Scientist: An asparagine on one of the target's strands pairs its backbone with our nanobody's CDR3. The target is an aldehyde-activating protein from Pseudomonadota: MSKLKGGCMCGDIRFDCSDEPNVTAVCHCPDCQKLCGTAFSIVVGINSDSLVVDGEPNVFETVGQSGQAVERNFCGKCGSPLYSVVHSMPGTTFLKAGTLDDTSWLDPTIEFFCETAQPWMQKADNRVKFPLMPE

The starting nanobody, numbered sequentially and not by an antibody scheme, is: QVQLVESGGGLVQAGGSLRLSCAASGISVSSVILAWYRQDPGKQRALVARIISEDDIYYDDSVKGRFTISRDNAKNTVHLQMNSLKPEDTAVYYCNALDVSLLRDYWGQGTQVTVSS

This is the structural model for those sequences.
Amino acid sequence: MSKLKGGCMCGDIRFDCSDEPNVTAVCHCPDCQKLCGTAFSIVVGINSDSLVVDGEPNVFETVGQSGQAVERNFCGKCGSPLYSVVHSMPGTTFLKAGTLDDTSWLDPTIEFFCETAQPWMQKADNRVKFPLMPE
Amino acid sequence: QVQLVESGGGLVQAGGSLRLSCAASGISVSSVILAWYRQDPGKQRALVARIISEDDIYYDDSVKGRFTISRDNAKNTVHLQMNSLKPEDTAVYYCNALDVSLLRDYWGQGTQVTVSS
């Protein structure tokens, strides 16, 4: 079974990714903090063409630091943030790790936007850290 | 296609040494962040050592002074020199490469290290 199955809280939207994850990362940017209502988000990078979505997510589009669009997909019924398409990284989709059915394998290797990380959060010594996005 | 292939594992007595090697193809070891992880049965992989650059190397506290990570750009390999081995070092060891420009991790198949008391 794919370890990349998940969906929103209400069940209206389900997704399944047939590939292995490209990367698992922690994002401390203020947009992720607001979007998820948490101190950070955990995202799983995958190939966009391996993602199958059942249901119709709503999309909220923002402009990232690069000047490129970020499409934030969420359930319009229950509000669950599901995944983001970042246009500065074509062909890559970032799943919100909290929407996965099985989260027991999650072991992030990188942290983004560490300069906006909440200061009361413990640091993880075993991850590669960037003050913002890498290049 | 990127491949990482570990070798050099095996059975060794406590106090002995092993040298793990990881041969990379499809990427250059000079352009990625390289690491060794270990996995105990039923556990998540844990970072043992990482080399970002010659001046930026991380070791887990349990292996400091005993293990050394290095890379050989000419041979496109990364190594883990494991000295003063202890039974608690027994695990499957994985080579990892992180391509920051693609935000993509690559993993080897792992090599078993077994340290007998």
């Amino acid at each position: 079974m794919s370890k990349l199955k998940g969906g929103c809280m209400c069940g209206d939207i389900r997704f399944d990714c047939s590939d292995e994850p490209n990367v698992t990362a922690v994002c401390h940017c203020p947009d992720c903090q607001k979007l998820c209502g948490t101190a950070f988000s955990i995202v799983v990078g995958i190939n966009s063409d391996s993602l199958v979505v059942d249901g119709e997510p709503n999309v909220f589009e923002t402009v990232g630091q690069s000047g490129q669009a970020v499409e934030r997909n969420f359930c319009g019924k229950c509000g669950s943030p599901l995944y983001s398409v970042v246009h500065s990284m074509p062909g890559t989709t970032f799943l919100k790790a909290g929407t996965l059915d099985d989260t027991s394998w999650l072991d992030p290797t990188i942290e983004f936007f560490c300069e906006t990380a909440q200061p009361w959060m413990q640091k993880a010594d075993n991850r590669v850290k960037f003050p913002l996005m890498p290049e | 296609q990127v491949q990482l292939v570990e070798s050099g594992g095996g059975l060794v007595q406590a106090g002995g040494s092993l040298r793990l090697s990881c041969a990379a193809s499809g990427i250059s070891v000079s352009s990625v962040i390289l690491a060794w992880y270990r996995q105990d049965p039923g556990k998540q992989r844990a970072l043992v050592a990482r080399i970002i650059s010659e001046d930026d190397i991380y070791y887990d506290d349990s292996v400091k002074g005993r293990f050394t990570i290095s890379r050989d750009n000419a041979k496109n390999t990364v190594h883990l020199q494991m000295n003063s081995l202890k039974p608690e070092d027994t695990a499957v060891y994985y080579c990892n490469a992180l391509d920051v420009s693609l935000l993509r991790d690559y993993w080897g198949q792992g090599t078993q290290v077994t340290v007998s008391s």

What else forms the interface?

Colleague: All structures and binding outcomes here are computed, and none is measured. That asparagine is the target's Asn22, paired with the binder's Asp105. The binder's Leu103 rests against target Met89, Phe94 and Phe112, while its Ile33, Arg50 and Leu98 gather around target Val128.

Scientist: What happens if we change the binder's isoleucine 52 to glutamate and valine 100 to threonine?

Colleague: Predicted affinity is essentially unchanged, so we keep the starting design. Position 52, in CDR2, grazes target Val128 either way. In CDR3, threonine, shaped much like valine, keeps target Phe130 but loses Pro134.

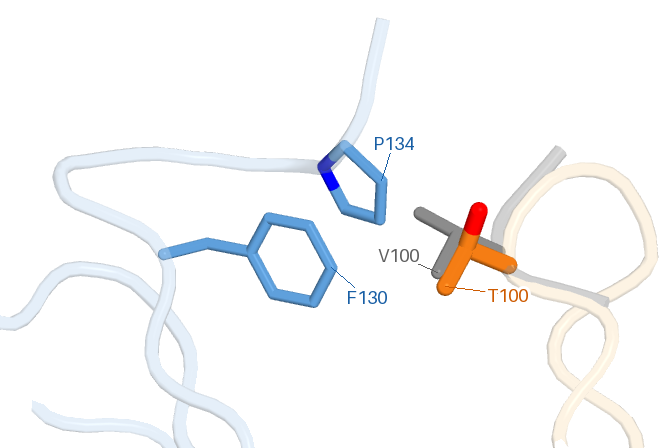
Valine 100 to threonine near Phe130 and Pro134, with the old side chain gray, the new one orange and target residues blue. Throughout, dashed lines are the polar contacts of just the one model drawn; a bond that most other predictions lack is treated as absent in the text.

Scientist: How about isoleucine 33 to serine, leucine 98 to glycine, arginine 104 to proline and aspartate 105 to asparagine?

Colleague: That is expected to hurt badly. No reliable pose emerges. Serine in CDR1 and glycine in CDR3 remove hydrocarbon that covered target Val128 and Ile110, and proline may distort the backbone beside Asn22.

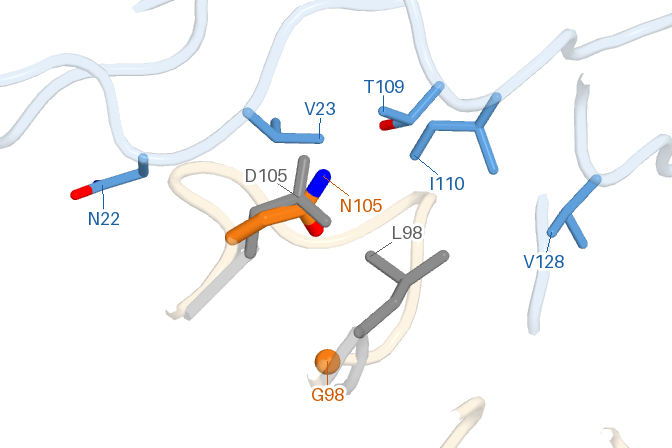
Aspartate 105 to asparagine and leucine 98 to glycine, overlaid on the earlier pose near target Asn22 and Ile110.

Scientist: And arginine 50 to lysine, leucine 98 to phenylalanine, arginine 104 to histidine and aspartate 105 to asparagine?

Colleague: Predicted affinity decreases sharply, and the binder's placement is uncertain. Arg50, in CDR2, hydrogen-bonds to the backbone of target Asn126. Lysine keeps the charge but may miss that bond, though any of these changes could be responsible.

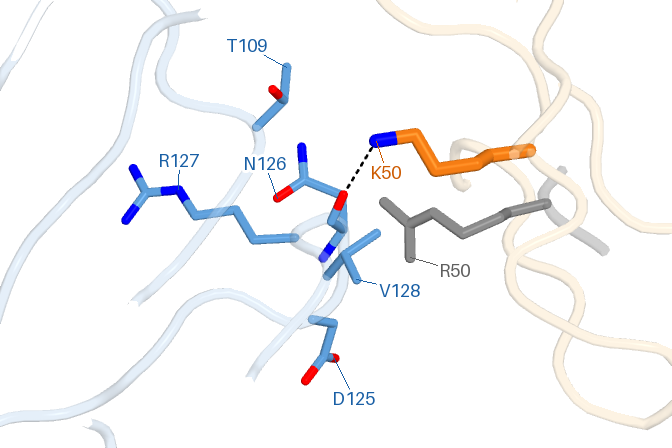
Arginine 50 to lysine near target Asn126, Arg127 and Val128.

Scientist: Take isoleucine 52 to leucine, leucine 102 to arginine, arginine 104 to asparagine and aspartate 105 to tyrosine.

Colleague: This variant is expected to hurt. Without a dependable pose, I can only suggest that it disturbs the hydrogen bonds from Arg104 and Asp105 to target Asn22 and Thr109.

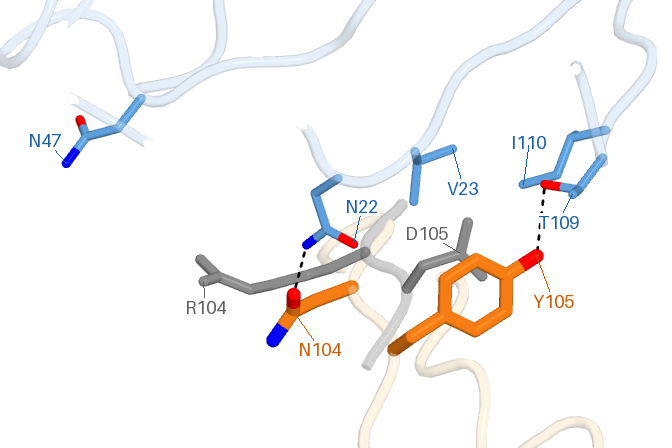
Aspartate 105 to tyrosine and arginine 104 to asparagine near target Asn22 and Thr109.

Scientist: What about aspartate 55 to serine with aspartate 105 to histidine?

Colleague: Predicted affinity increases greatly, making this the best design so far. His105 keeps the backbone pairing with target Asn22 and a hydrogen bond to Thr109, and its ring adds packing against Val23 and Thr109. Position 55, in CDR2, makes no lasting contact, so histidine is the likelier cause, although both changes remove negative charge.

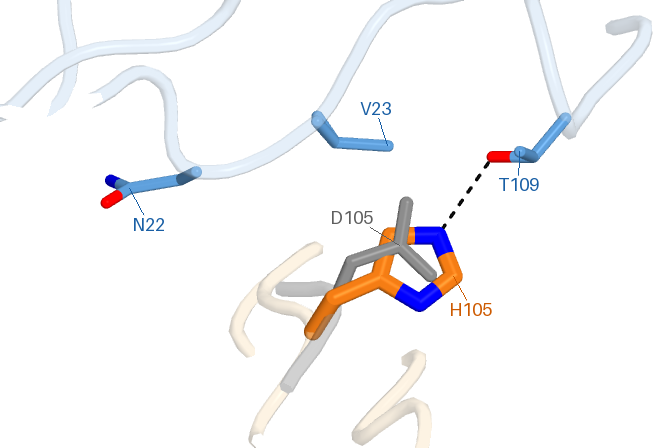
Aspartate 105 to histidine beside target Asn22, Val23 and Thr109.

Scientist: On that background, try leucine 34 to methionine, isoleucine 52 to glutamate, valine 100 to threonine and arginine 104 to lysine.

Colleague: These are expected to help, and they carry forward into the best design so far. Glu52 now settles against target Val128, and Thr100 keeps Phe130 without Pro134. Lys104 still lies against target Asn22 but lacks the bond arginine had formed to Asn47. Met34, in CDR1, has no steady partner. These contacts don't clearly explain the gain.

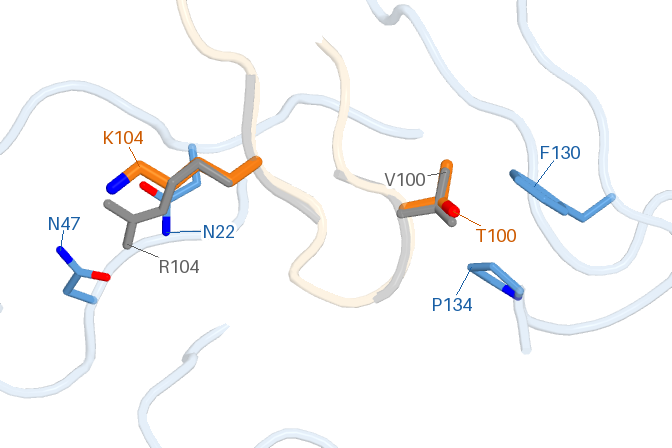
Valine 100 to threonine and arginine 104 to lysine near target Phe130 and Asn22.

Scientist: Then tyrosine 58 to arginine, threonine 100 to phenylalanine, leucine 103 to phenylalanine and lysine 104 to asparagine?

Colleague: A large decrease in predicted affinity follows. The complex is too uncertain to read, but the new rings may crowd target Phe130 and the hydrophobic patch that held Leu103.

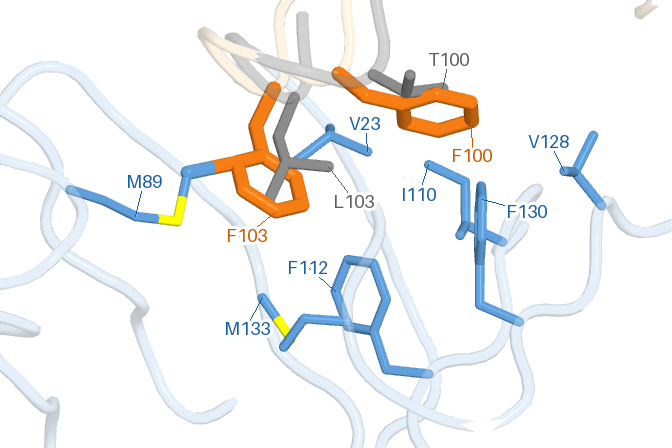
Leucine 103 and threonine 100, each to phenylalanine, near target Met89, Phe112 and Phe130.

Scientist: Suppose we change tyrosine 58 to lysine and threonine 100 to serine.

Colleague: Predicted affinity decreases. Tyr58, in CDR2, lay across target Asp125 and Asn126, whereas lysine reaches only Asp125. Framework Leu47 also loses Asn126. Serine keeps target Phe130 and Leu103 gains Pro134, so I suspect the missing ring matters more.

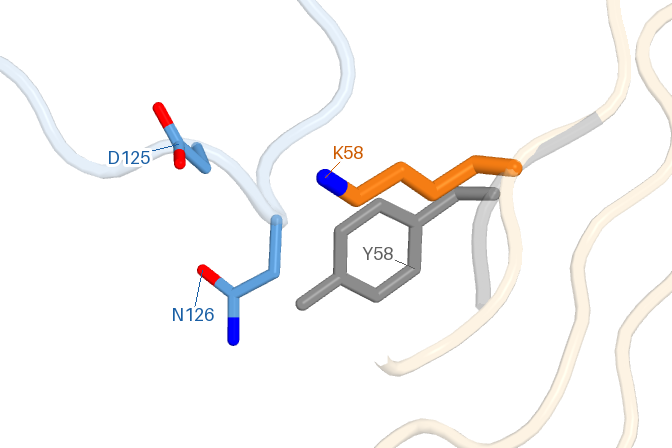
Tyrosine 58 to lysine beside target Asp125 and Asn126.

Scientist: What of isoleucine 33 to phenylalanine, leucine 98 to methionine, threonine 100 to isoleucine and leucine 103 to valine?

Colleague: Together they are expected to hurt considerably. Positions 33, 98 and 100 keep their partners, but the shorter Val103 trades target Phe94 for Val23, and Glu52 leaves target Val128. Hydrophobic character alone seems insufficient without the matching shape.

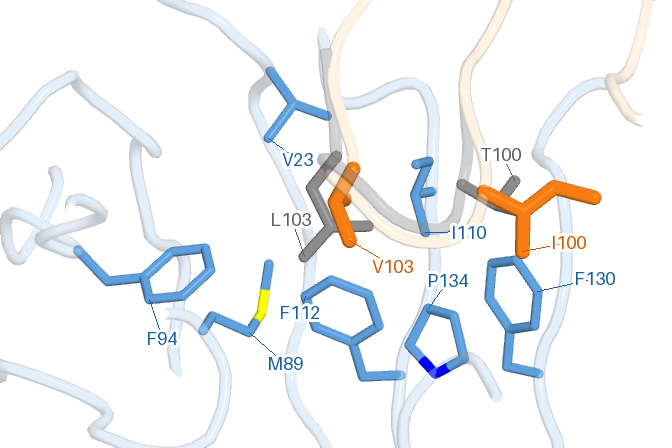
Leucine 103 to valine and threonine 100 to isoleucine near target Phe94 and Phe130.

Scientist: And arginine 50 to tryptophan, leucine 98 to tyrosine, threonine 100 to valine and leucine 103 to valine?

Colleague: Predicted affinity decreases steeply, with no trustworthy pose. Tryptophan may not reproduce arginine's bond to target Asn126, and tyrosine may be too bulky against Ile110.

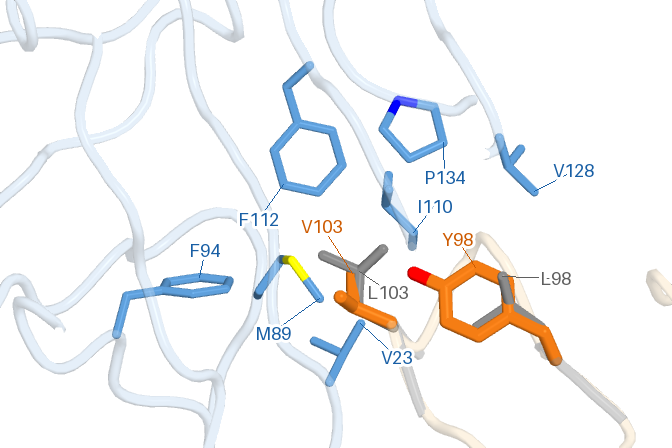
Leucine 103 to valine and leucine 98 to tyrosine, overlaid on the earlier pose near target Phe94 and Ile110.

Scientist: Consider isoleucine 33 to asparagine, tyrosine 58 to tryptophan, leucine 98 to glutamate and leucine 103 to glycine.

Colleague: They are expected to hurt severely. The binder finds no convincing position, plausibly because polar groups now face target Val128 and Ile110, while glycine leaves the Phe94 patch bare.

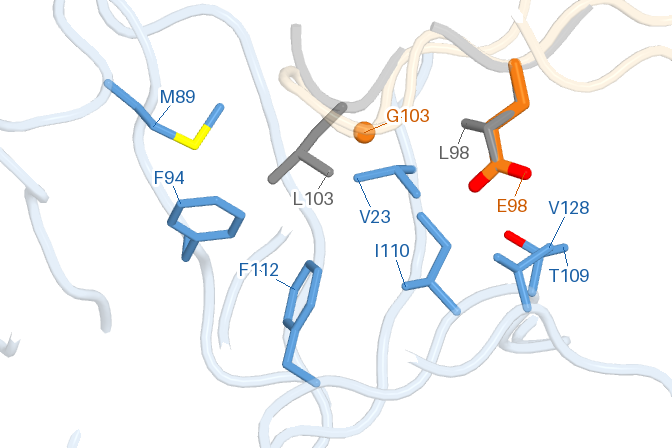
Leucine 103 to glycine and leucine 98 to glutamate, overlaid on the earlier pose near target Phe94 and Ile110.

Scientist: How do tyrosine 58 to aspartate and leucine 102 to tyrosine fare?

Colleague: Predicted affinity decreases a great deal. Asp58 loses target Asp125 and Asn126, perhaps being too short and repelled by Asp125. Tyr102 gives up leucine's faint touch on target Met89, and Glu52 slips off Val128.

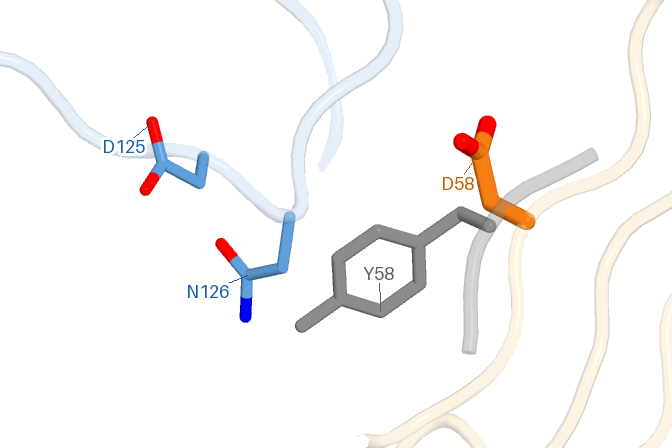
Tyrosine 58 to aspartate beside target Asp125 and Asn126.

Scientist: And arginine 50 to methionine with leucine 103 to valine?

Colleague: The pair is expected to hurt substantially. Met50 still meets target Val128 but cannot donate arginine's hydrogen bond to Asn126. Val103 again swaps Phe94 for Val23. Leu98 gains Val128, but Glu52 loses it, and framework Gln44 loses its bond to target Ser104. Either change could drive the loss.

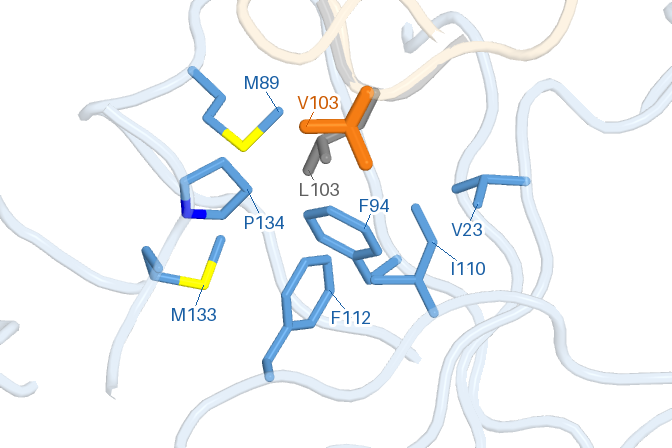
Leucine 103 to valine near target Val23, Met89, Phe94 and Phe112.

Scientist: What follows from threonine 100 to lysine and leucine 102 to serine?

Colleague: Predicted affinity decreases markedly, and the pose becomes unreliable. A long, charged side chain may fit poorly against target Phe130. Leu102 only brushed target Met89, though it might support CDR3's shape.

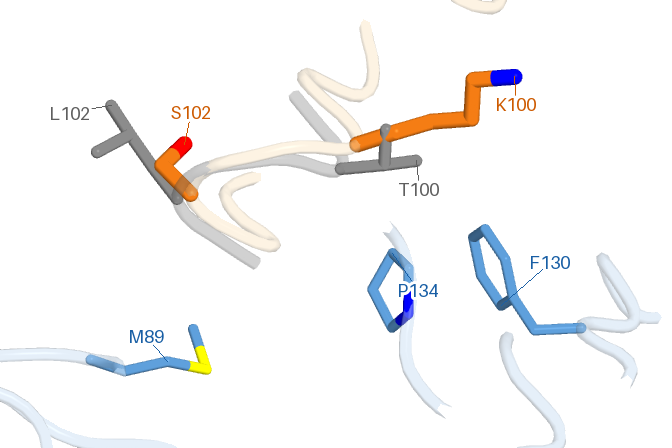
Threonine 100 to lysine and leucine 102 to serine near target Phe130 and Met89.

Scientist: Now arginine 50 to leucine and leucine 103 to serine?

Colleague: That is expected to hurt greatly. No clear binding mode remains. Leucine cannot supply the side-chain bond to target Asn126, and small, polar serine presumably covers Met89, Phe94 and Phe112 poorly.

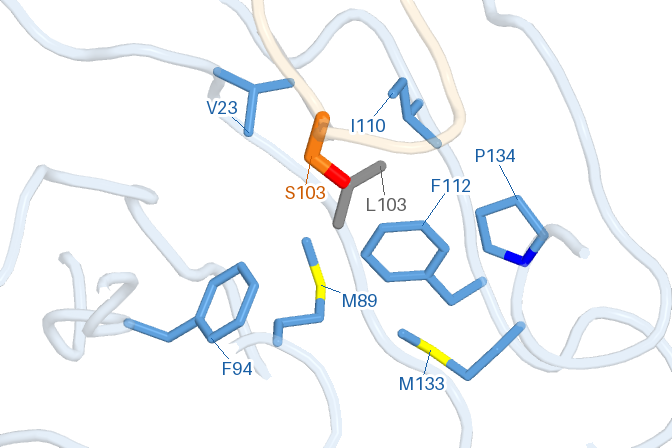
Leucine 103 to serine, overlaid on the earlier pose near target Met89, Phe94 and Phe112.

Scientist: What if we revert methionine 34 to leucine, glutamate 52 to isoleucine, threonine 100 to valine and histidine 105 to aspartate?

Colleague: The decrease in predicted affinity is large. Asp105 keeps the hydrogen bonds but loses histidine's packing on target Val23 and Thr109, and Ile52 leaves Val128. Val100 regains target Pro134 and Lys104 bonds to Asn22, evidently without compensating. Ser55 is still present, which supports histidine's role in the earlier gain without isolating it.

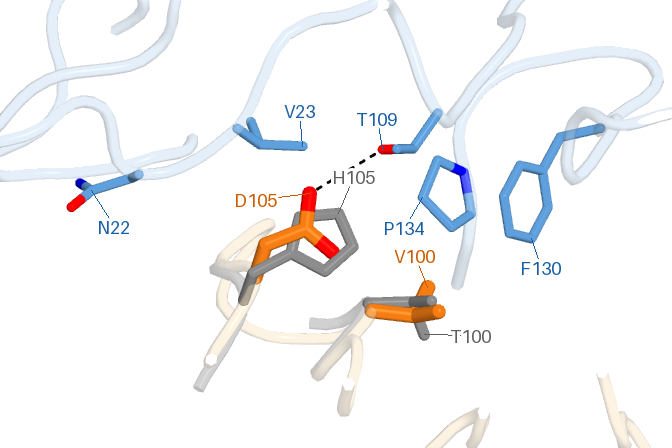
Histidine 105 to aspartate and threonine 100 to valine near target Val23, Thr109 and Phe130.

Scientist: And glutamate 52 to isoleucine, leucine 102 to arginine, lysine 104 to arginine and histidine 105 to glutamate?

Colleague: This combination is expected to hurt. Positions 52, 102 and 104 keep their contacts. Glu105 still pairs with target Asn22 and touches Thr109, but loses Val23 and the hydrogen bond to Thr109, which may explain the decline.

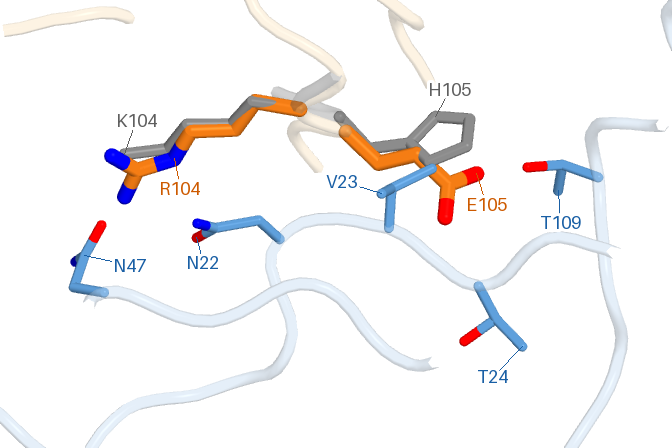
Histidine 105 to glutamate and lysine 104 to arginine near target Asn22, Val23 and Thr109.

Scientist: How about isoleucine 33 to glutamine and leucine 98 to phenylalanine?

Colleague: Predicted affinity decreases strongly, leaving no credible pose. Glutamine brings a polar amide toward target Val128, and a rigid ring may not fit where leucine met Ile110.

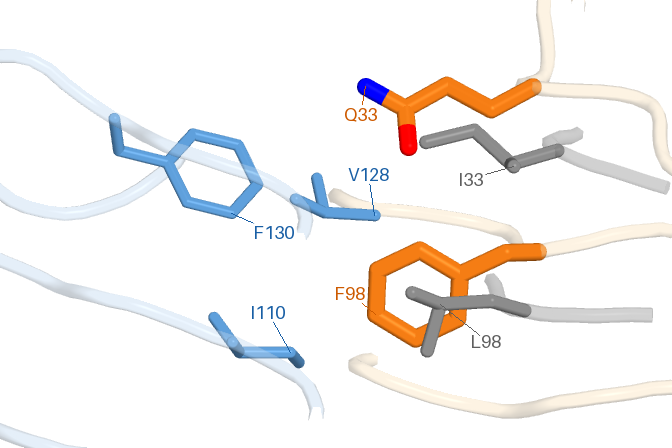
Leucine 98 to phenylalanine and isoleucine 33 to glutamine near target Ile110 and Val128.

Scientist: Which design comes out best overall?

Colleague: The one carrying Met34, Glu52, Ser55, Thr100, Lys104 and His105, with a confidently modelled interface and predicted affinity far above the start: QVQLVESGGGLVQAGGSLRLSCAASGISVSSVIMAWYRQDPGKQRALVARIESESDIYYDDSVKGRFTISRDNAKNTVHLQMNSLKPEDTAVYYCNALDTSLLKHYWGQGTQVTVSS

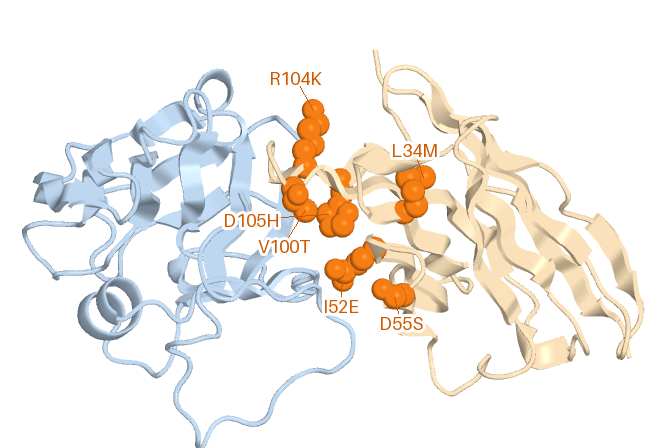
The final complex, with the target pale blue, the binder pale orange and side chains that differ from the start as orange spheres.

Scientist: So what does this target want from a binder?

Colleague: The predictions favor histidine at binder position 105, pairing its backbone with target Asn22, bonding to Thr109 and covering Val23. They favor Leu103 for the target's Met89, Phe94 and Phe112 patch, and branched aliphatic side chains, Ile33 and Leu98, against Val128 and Ile110. On the target's Asp125 and Asn126 loop, they favor Arg50 as a hydrogen-bond donor and Tyr58 as a flat packing surface. A compact side chain at 100 suits target Phe130, while 52 and 104 appear more tolerant.

They disfavor acids at 58 and 105, replacing Arg50, shrinking Leu103, and aromatic or polar side chains at 33 and 98. Because changes always came in groups, these preferences for individual positions remain inferences.